Engineer: The target is a Holliday junction resolvase from Planctomycetes bacterium GWF2_42_9, possibly just one domain. Its sequence is MAAKISPMMGMLAMKVRAYPPDRRKRDIDNIQKPLLDALEKGRAFYNDCQIKHLTTVMKEPVKYGKTIVTIRAMGSK

The starting minibinder, 74 residues long, is MKVFPFYVPDEIEARRTSPNGTTIRARLKPSDSGPVIEIEIERPPPLSPEERREEERQLRAAIRALFALDLEAQ

Here is the predicted structure of the unmutated complex.
């Protein structure tokens, strides 16, 4: 049986929870774009146009900062 | 939550750590609507261009490792 490395197919929902390292103002686009680029290059999905629902939430600061990304399949809707 | 058709853990995790201390944990988790990829990155944004490139490399490696583990669990 051939080995499979399989990006996620179809329409996807992506959620980003960003815990910044301080209270300095940050642009959500500067958080989203590098993640989308890296995930596509890493083959989590084929193309970022598959992301039909994207939510990014800035959380309370934590030392050194943290980002949690969740990607799941959406149905036909 | 449903039990897998064959006996496997609830989730699979691949972990990468870069020399500058950035840690990336990629998890494949079951759900009612299919598998969910969850990625935890411990490092402050925004990044320098060099740090961003390293994070992207480690993120790619973590995802590839996760899929390799998933294939072994089949």
């Amino acid at each position: 049986m051939a080995a499979k490395i399989s990006p996620m197919m179809g329409m996807l929902a992506m959620k980003v929870r960003a815990y910044p390292p301080d209270r300095r103002k940050r642009d959500i686009d500067n958080i989203q774009k590098p993640l989308l680029d890296a995930l596509e290059k890493g083959r989590a999905f084929y193309n970022d146009c598959q992301i039909k629902h994207l939510t990014t939430v800035m959380k309370e600061p934590v030392k050194y900062g943290k980002t949690i990304v969740t990607i799941r399949a959406m149905g036909s809707k | 939550m449903k039990v897998f058709p064959f006996y496997v853990p609830d989730e699979i995790e691949a972990r990468r750590t870069s020399p500058n201390g950035t840690t990336i944990r990629a998890r494949l988790k079951p759900s009612d609507s299919g598998p969910v990829i969850e990625i935890e990155i411990e490092r402050p944004p925004p990044l320098s261009p060099e740090e961003r490139r390293e994070e992207e490399r480690q993120l790619r490696a973590a995802i590839r490792a996760l899929f390799a583990l998933d294939l072994e669990a089949q």

Where does it sit?

Analyst: Binder strand 3 pairs with the target backbone from Gly65 to Ile71. The binder helix lies along target Pro34 to Ala44 and reaches target Ile5 to Pro7. All structures and outcomes here are computed, not measured.

Engineer: What happens if binder arginine 43 goes to leucine and phenylalanine 67 to asparagine?

Analyst: That is predicted to be harmful. Loop residue 43 loses its backbone hydrogen bond to target Gly65. In the helix, Phe67 covers target Ile5, Ser6 and Pro7, whereas small, polar asparagine only grazes Ile5.

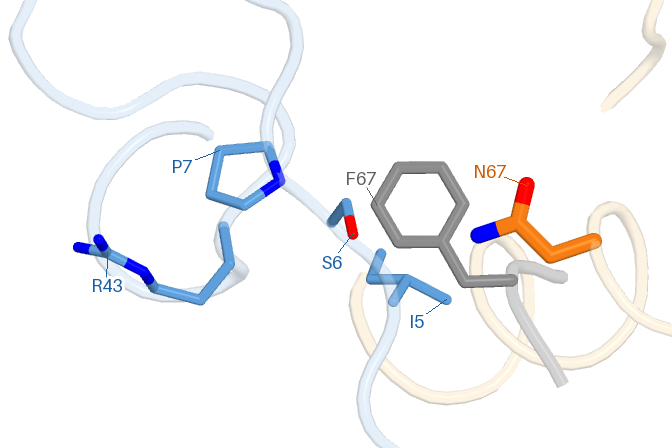
Phenylalanine 67 to asparagine, old side chain gray and new orange, with target Ile5, Ser6, Pro7 and Arg43 in blue. Only one of the repeated predictions is pictured each time, with dashes for its possible hydrogen bonds; the discussion ignores those that don't recur across predictions.

Engineer: And arginine 60 to glutamate, phenylalanine 67 to methionine and leucine 71 to isoleucine?

Analyst: This mutant is predicted to be very helpful and becomes the running best. Flexible Met67 lies against target Ile5, Arg43 and Ala44. In strand 4, Ile71 meets target Ala3 and Ile5 and bonds to Ala3's backbone, where leucine hardly touches. Glu60 keeps target Lys41 but leaves Gly42. The binder's N-terminus also engages target Lys4 and Ser6. No single mutation can take the credit.

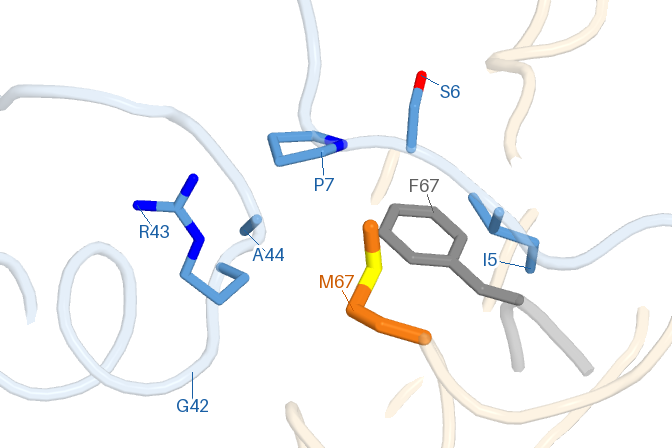
Phenylalanine 67 to methionine, with target Ile5, Arg43 and Ala44.

Engineer: What about isoleucine 39 to tyrosine with glutamate 56 to arginine?

Analyst: They are predicted to be very harmful. Tyr39 trades packing against target Val69 for Ala44 and Ile71, and Arg56 adds target Asp37. The binder shifts and loses N-terminal contacts, perhaps because the ring is too bulky for strand 3.

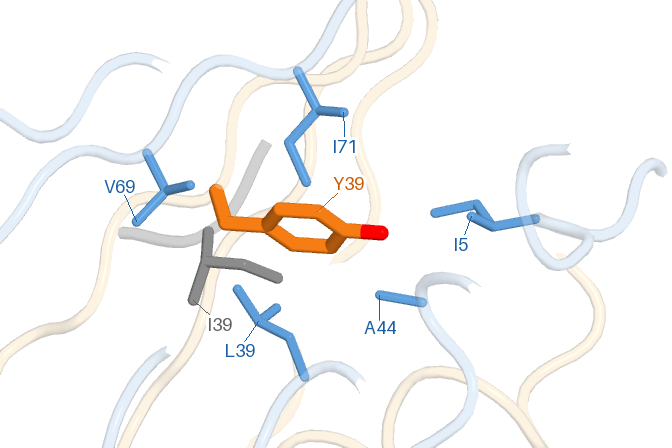
Isoleucine 39 to tyrosine, with target Leu39, Ala44, Val69 and Ile71.

Engineer: Proline 45 to arginine and alanine 73 to leucine?

Analyst: The pair is predicted to be helpful, so both join the running best. Leu73 keeps strand 4's backbone bond to target Met1 and adds hydrophobic contact with target Met1 and Ala3, a plausible source of the gain. Loop residue 45 leaves target Pro21 and just brushes Tyr64.

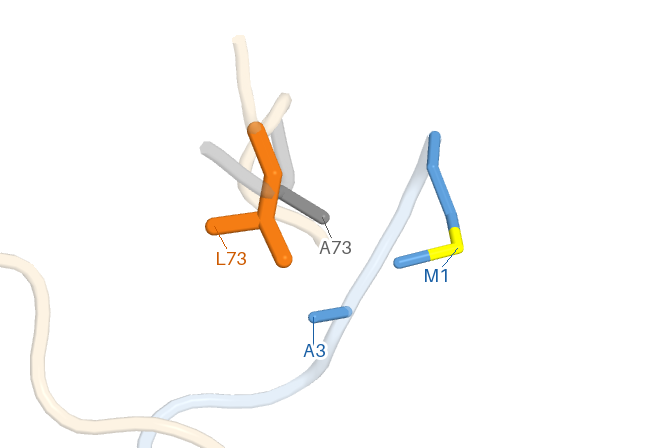
Alanine 73 to leucine, with target Met1 and Ala3.

Engineer: How do isoleucine 37 to leucine and glutamine 74 to asparagine fare?

Analyst: They are predicted to be harmful. Ile37, in strand 3, rests on target Met8 and Ala44, while leucine rests on target Ile71 instead, suggesting that branching matters. Neither residue at 74 makes lasting contact.

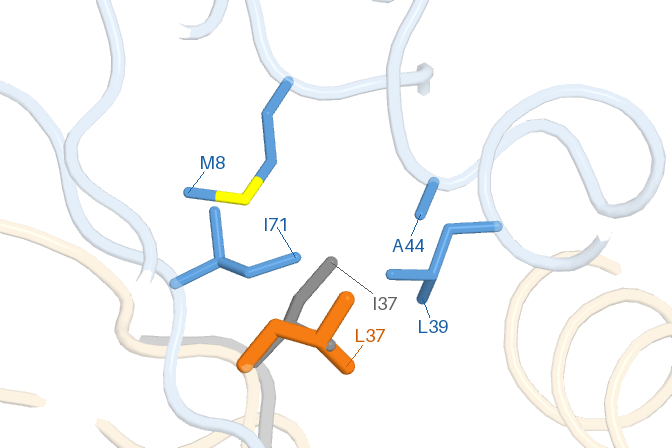
Isoleucine 37 to leucine, with target Met8, Ala44 and Ile71.

Engineer: And isoleucine 37 to leucine with aspartate 70 to glutamate?

Analyst: This too is predicted to be harmful. Leu37 again leaves target Met8 and Ala44. Loop residue 70 keeps its charge but exchanges a salt bridge with target Lys4 for contact with Ala2.

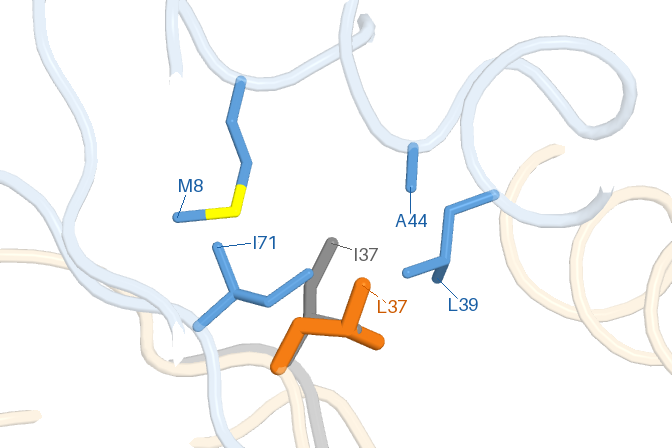
Isoleucine 37 to leucine, with target Met8, Leu39, Ala44 and Ile71.

Engineer: Methionine 1 to glycine, lysine 2 to isoleucine and leucine 69 to serine?

Analyst: The predicted effect is harmful. Ile2 hydrogen-bonds with target Ser6, but binder residues 1 and 3 lose their backbone pairing with the target. Glycine's flexibility may loosen this end. Residue 69 makes little contact either way.

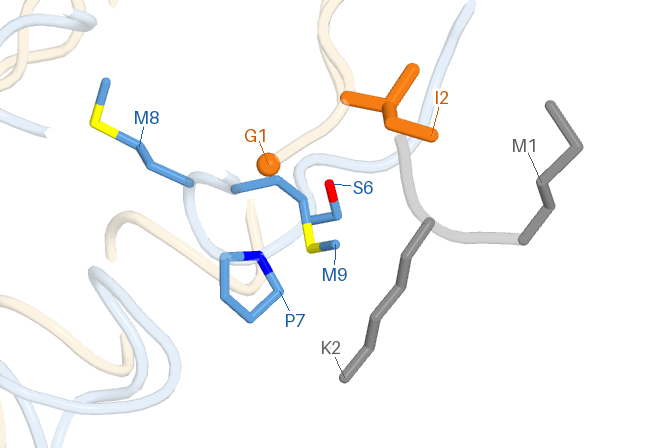
Methionine 1 to glycine and lysine 2 to isoleucine, with target Ser6 to Met9 and the old binder overlaid on the new pose.

Engineer: What of arginine 43 to tryptophan, arginine 45 to methionine and leucine 73 to tryptophan?

Analyst: Together they are predicted to be very harmful. Met45 reaches target Pro21, but Trp43 loses arginine's hydrogen bonds to target Gly65 and Thr67, and Trp73 lets go of target Met1. The large rings probably fit poorly.

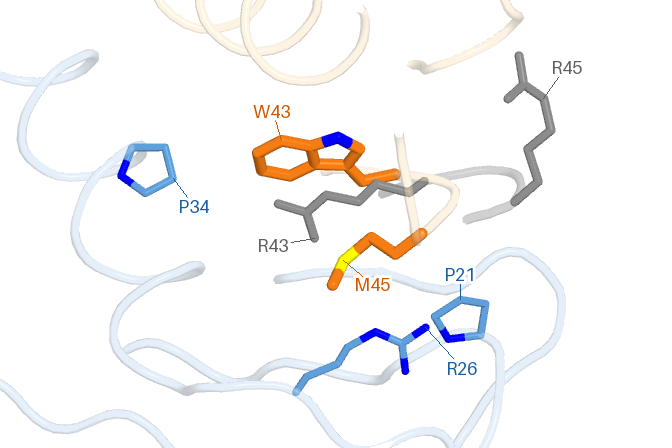
Arginine 43 to tryptophan and arginine 45 to methionine, with target Pro21, Arg26 and Pro34 and the old binder overlaid on the new pose.

Engineer: Leucine 28 to tyrosine with aspartate 70 to glutamate?

Analyst: That mutant is predicted to be harmful. Residue 28, in strand 2, touches target Ile5 either way. Glu70 again forfeits the salt bridge to target Lys4, so aspartate's shorter reach seems to suit it better.

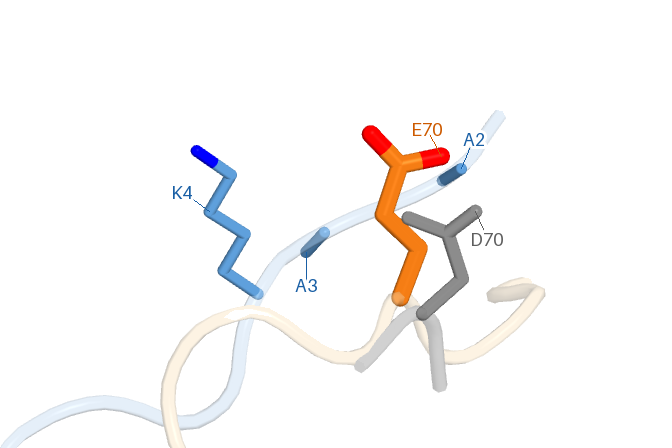
Aspartate 70 to glutamate, with target Ala2, Ala3 and Lys4.

Engineer: Valine 3 to methionine, glutamate 42 to glycine and alanine 68 to tyrosine?

Analyst: These are predicted to be severely harmful. Residue 3 loses backbone bonds to target Lys4 and Ser6, Gly42 has no side chain to lay against target Lys66, and Tyr68 loses alanine's backbone bond to target Lys4.

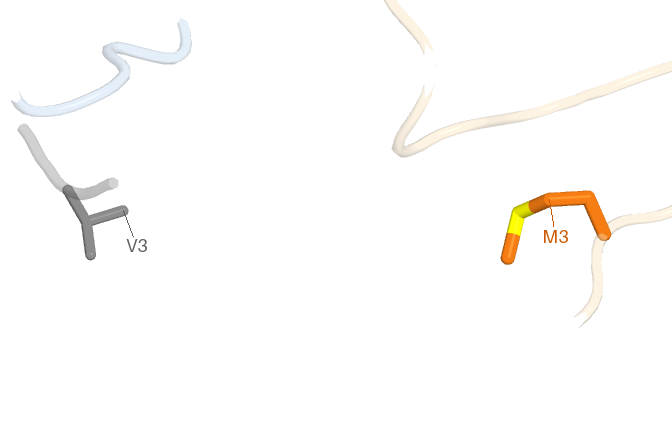
Valine 3 to methionine, with the old binder overlaid on the new pose and no target residue near enough to draw.

Engineer: How about arginine 43 to tyrosine, leucine 69 to tryptophan and isoleucine 71 to tyrosine?

Analyst: The trio is predicted to be harmful. Tyr43 bonds to target Gly65 but not Thr67, and Trp69 stays peripheral. Tyr71 keeps target Ile5 but loses Ala3 and Lys4, perhaps because its ring disturbs the strand pairing.

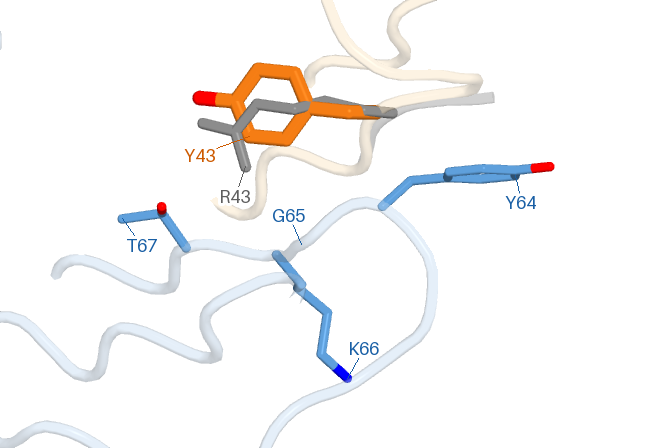
Arginine 43 to tyrosine, with target Tyr64 to Thr67.

Engineer: Leucine 28 to tyrosine and leucine 69 to serine?

Analyst: This is predicted to be harmful. Tyr28 still meets target Ile5, and Ser69 even gains a backbone bond to it. The binder's N-terminus loses contacts, which these local changes don't explain.

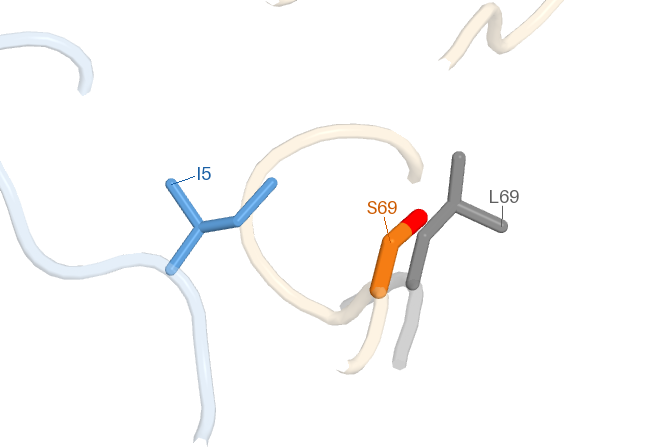
Leucine 69 to serine, with target Ile5.

Engineer: Glutamate 40 to alanine, isoleucine 71 to leucine and glutamate 72 to glutamine?

Analyst: They are predicted to be harmless, about level with the running best, which stays. Residue 40 hardly touches the target either way, and Gln72 drops a hydrogen bond to target Met1. Leu71 packs less widely but keeps target Ile5 and the Ala3 backbone bond, which may suffice.

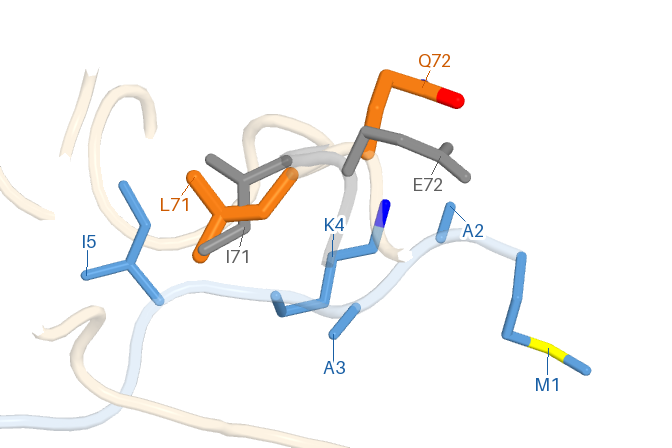
Isoleucine 71 to leucine and glutamate 72 to glutamine, with target Met1 to Ile5.

Engineer: And arginine 45 to glutamate, proline 46 to arginine and arginine 64 to leucine?

Analyst: That set is predicted to be very harmful. Residue 45 remains marginal, but Arg46 gives up proline's contact with target Tyr64 and approaches target Arg24, which likely repels it. In the helix, Leu64 cannot replace arginine's hydrogen bond to the target Lys41 backbone.

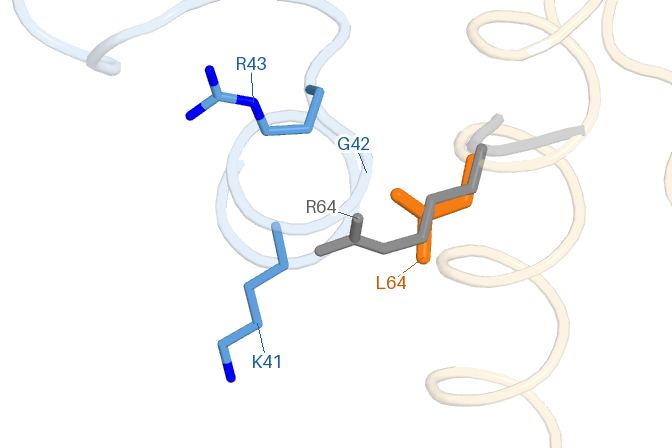
Arginine 64 to leucine, with target Lys41, Gly42 and Arg43.

Engineer: Leucine 66 to methionine with isoleucine 71 to valine?

Analyst: The pair is predicted to be harmful. Met66 only skims target Ile5, which leucine sits against. The smaller Val71 keeps its backbone bond but no longer packs against target Ala3 and Lys4.

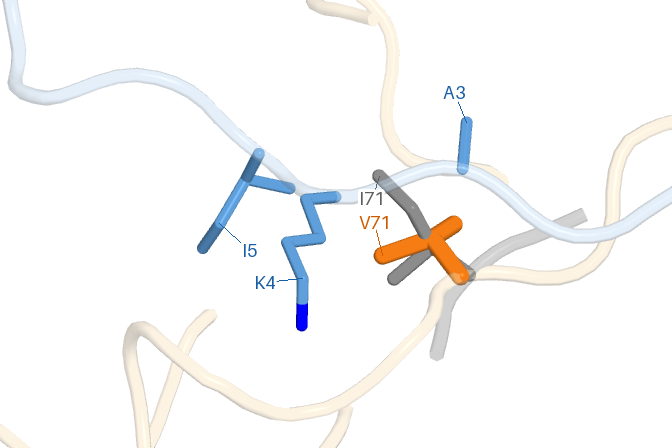
Isoleucine 71 to valine, with target Ala3, Lys4 and Ile5.

Engineer: What about lysine 2 to glycine, glutamate 38 to arginine and glutamate 60 to lysine?

Analyst: They are predicted to be harmful. In strand 3, Arg38 turns a salt bridge with target Arg17 into a meeting of positive charges. Gly2 loses target Lys4 and Ser6, while Lys60 preserves contact with target Ala38 and Lys41.

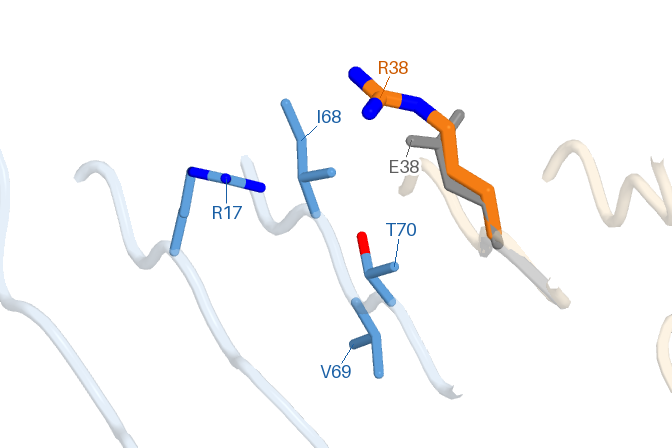
Glutamate 38 to arginine, with target Arg17 and Ile68.

Engineer: Glutamate 56 to isoleucine and methionine 67 to glutamine?

Analyst: This mutant is predicted to be strongly harmful. In the helix, Ile56 keeps target Pro34 and adds Ala38. Gln67 bonds to target Arg43 but loses target Ser6, Ala44 and the Ile5 backbone bond. A polar amide may suit this largely nonpolar spot poorly.

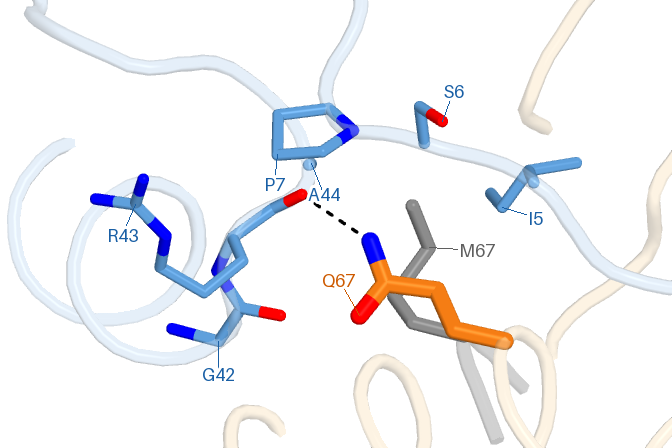
Methionine 67 to glutamine, with target Ile5, Ser6, Arg43 and Ala44.

Engineer: Valine 36 to serine with isoleucine 37 to leucine?

Analyst: The predicted result is harmful. Little Ser36 loses valine's packing against target Arg72, and Leu37 once more abandons target Met8 and Ala44.

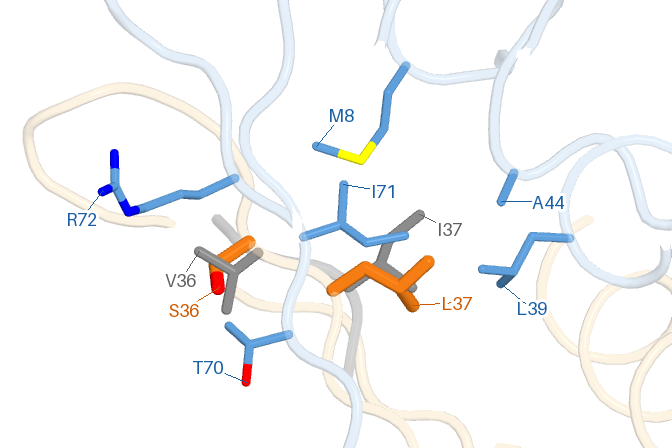
Valine 36 to serine and isoleucine 37 to leucine, with target Met8, Ala44, Ile71 and Arg72.

Engineer: Methionine 1 to isoleucine and glutamate 60 to lysine?

Analyst: These are predicted to be harmless, leaving the running best unchanged. Ile1 moves from target Met1 to Ala3 but retains the backbone bond to target Lys4. Lys60 still meets target Lys41, so a negative charge at 60 seems unnecessary.

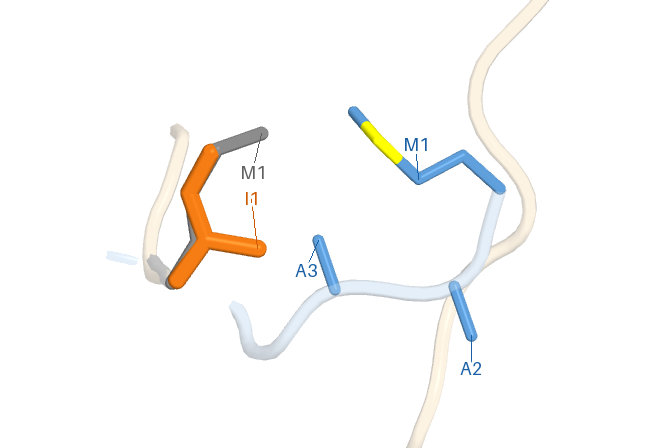
Methionine 1 to isoleucine, with target Met1, Ala2 and Ala3.

Engineer: Which design is best overall?

Analyst: The one carrying Arg45, Glu60, Met67, Ile71 and Leu73. It is predicted to be far better than the start, with a confidently modelled interface. Its sequence is MKVFPFYVPDEIEARRTSPNGTTIRARLKPSDSGPVIEIEIERPRPLSPEERREEERQLEAAIRALMALDIELQ

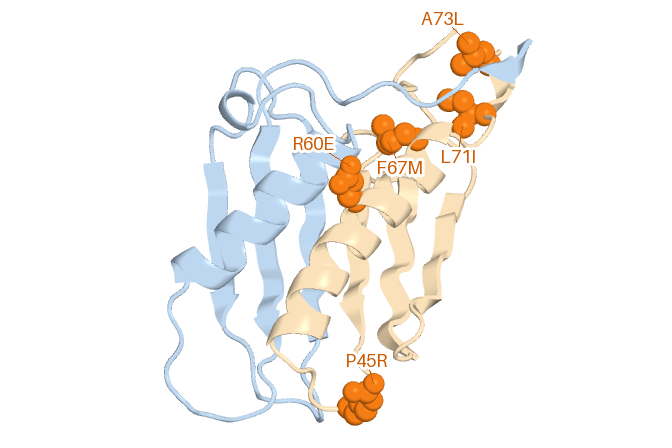
The final complex, target pale blue and binder pale orange, with side chains that differ from the start as orange spheres.

Engineer: What does this target want from a binder?

Analyst: The predictions favor backbone pairing in two places: binder strand 3 along target Thr67 to Ile71, and both binder ends along target Met1 to Ser6. Once formed, the bond between binder residue 1 and target Lys4 disappears in every harmful mutant and survives in both harmless ones.

Side-chain preferences are inferences, since the mutations come in groups. On the binder, the predictions favor isoleucine at 37 and 39, valine at 3 and 36, and nonpolar cover for target Met1, Ala3 and Ile5 from Leu66, Met67, Leu73 and isoleucine or leucine at 71. They also favor Glu38 and Asp70 facing target Arg17 and Lys4, and arginines at 43 and 64 to bond with the target backbone. Positions 40, 60 and 72 look tolerant. They disfavor aromatic bulk at 39, 43, 71 and 73, amides at 67, glycine at the N-terminus, and positive charge near target Arg17 or Arg24.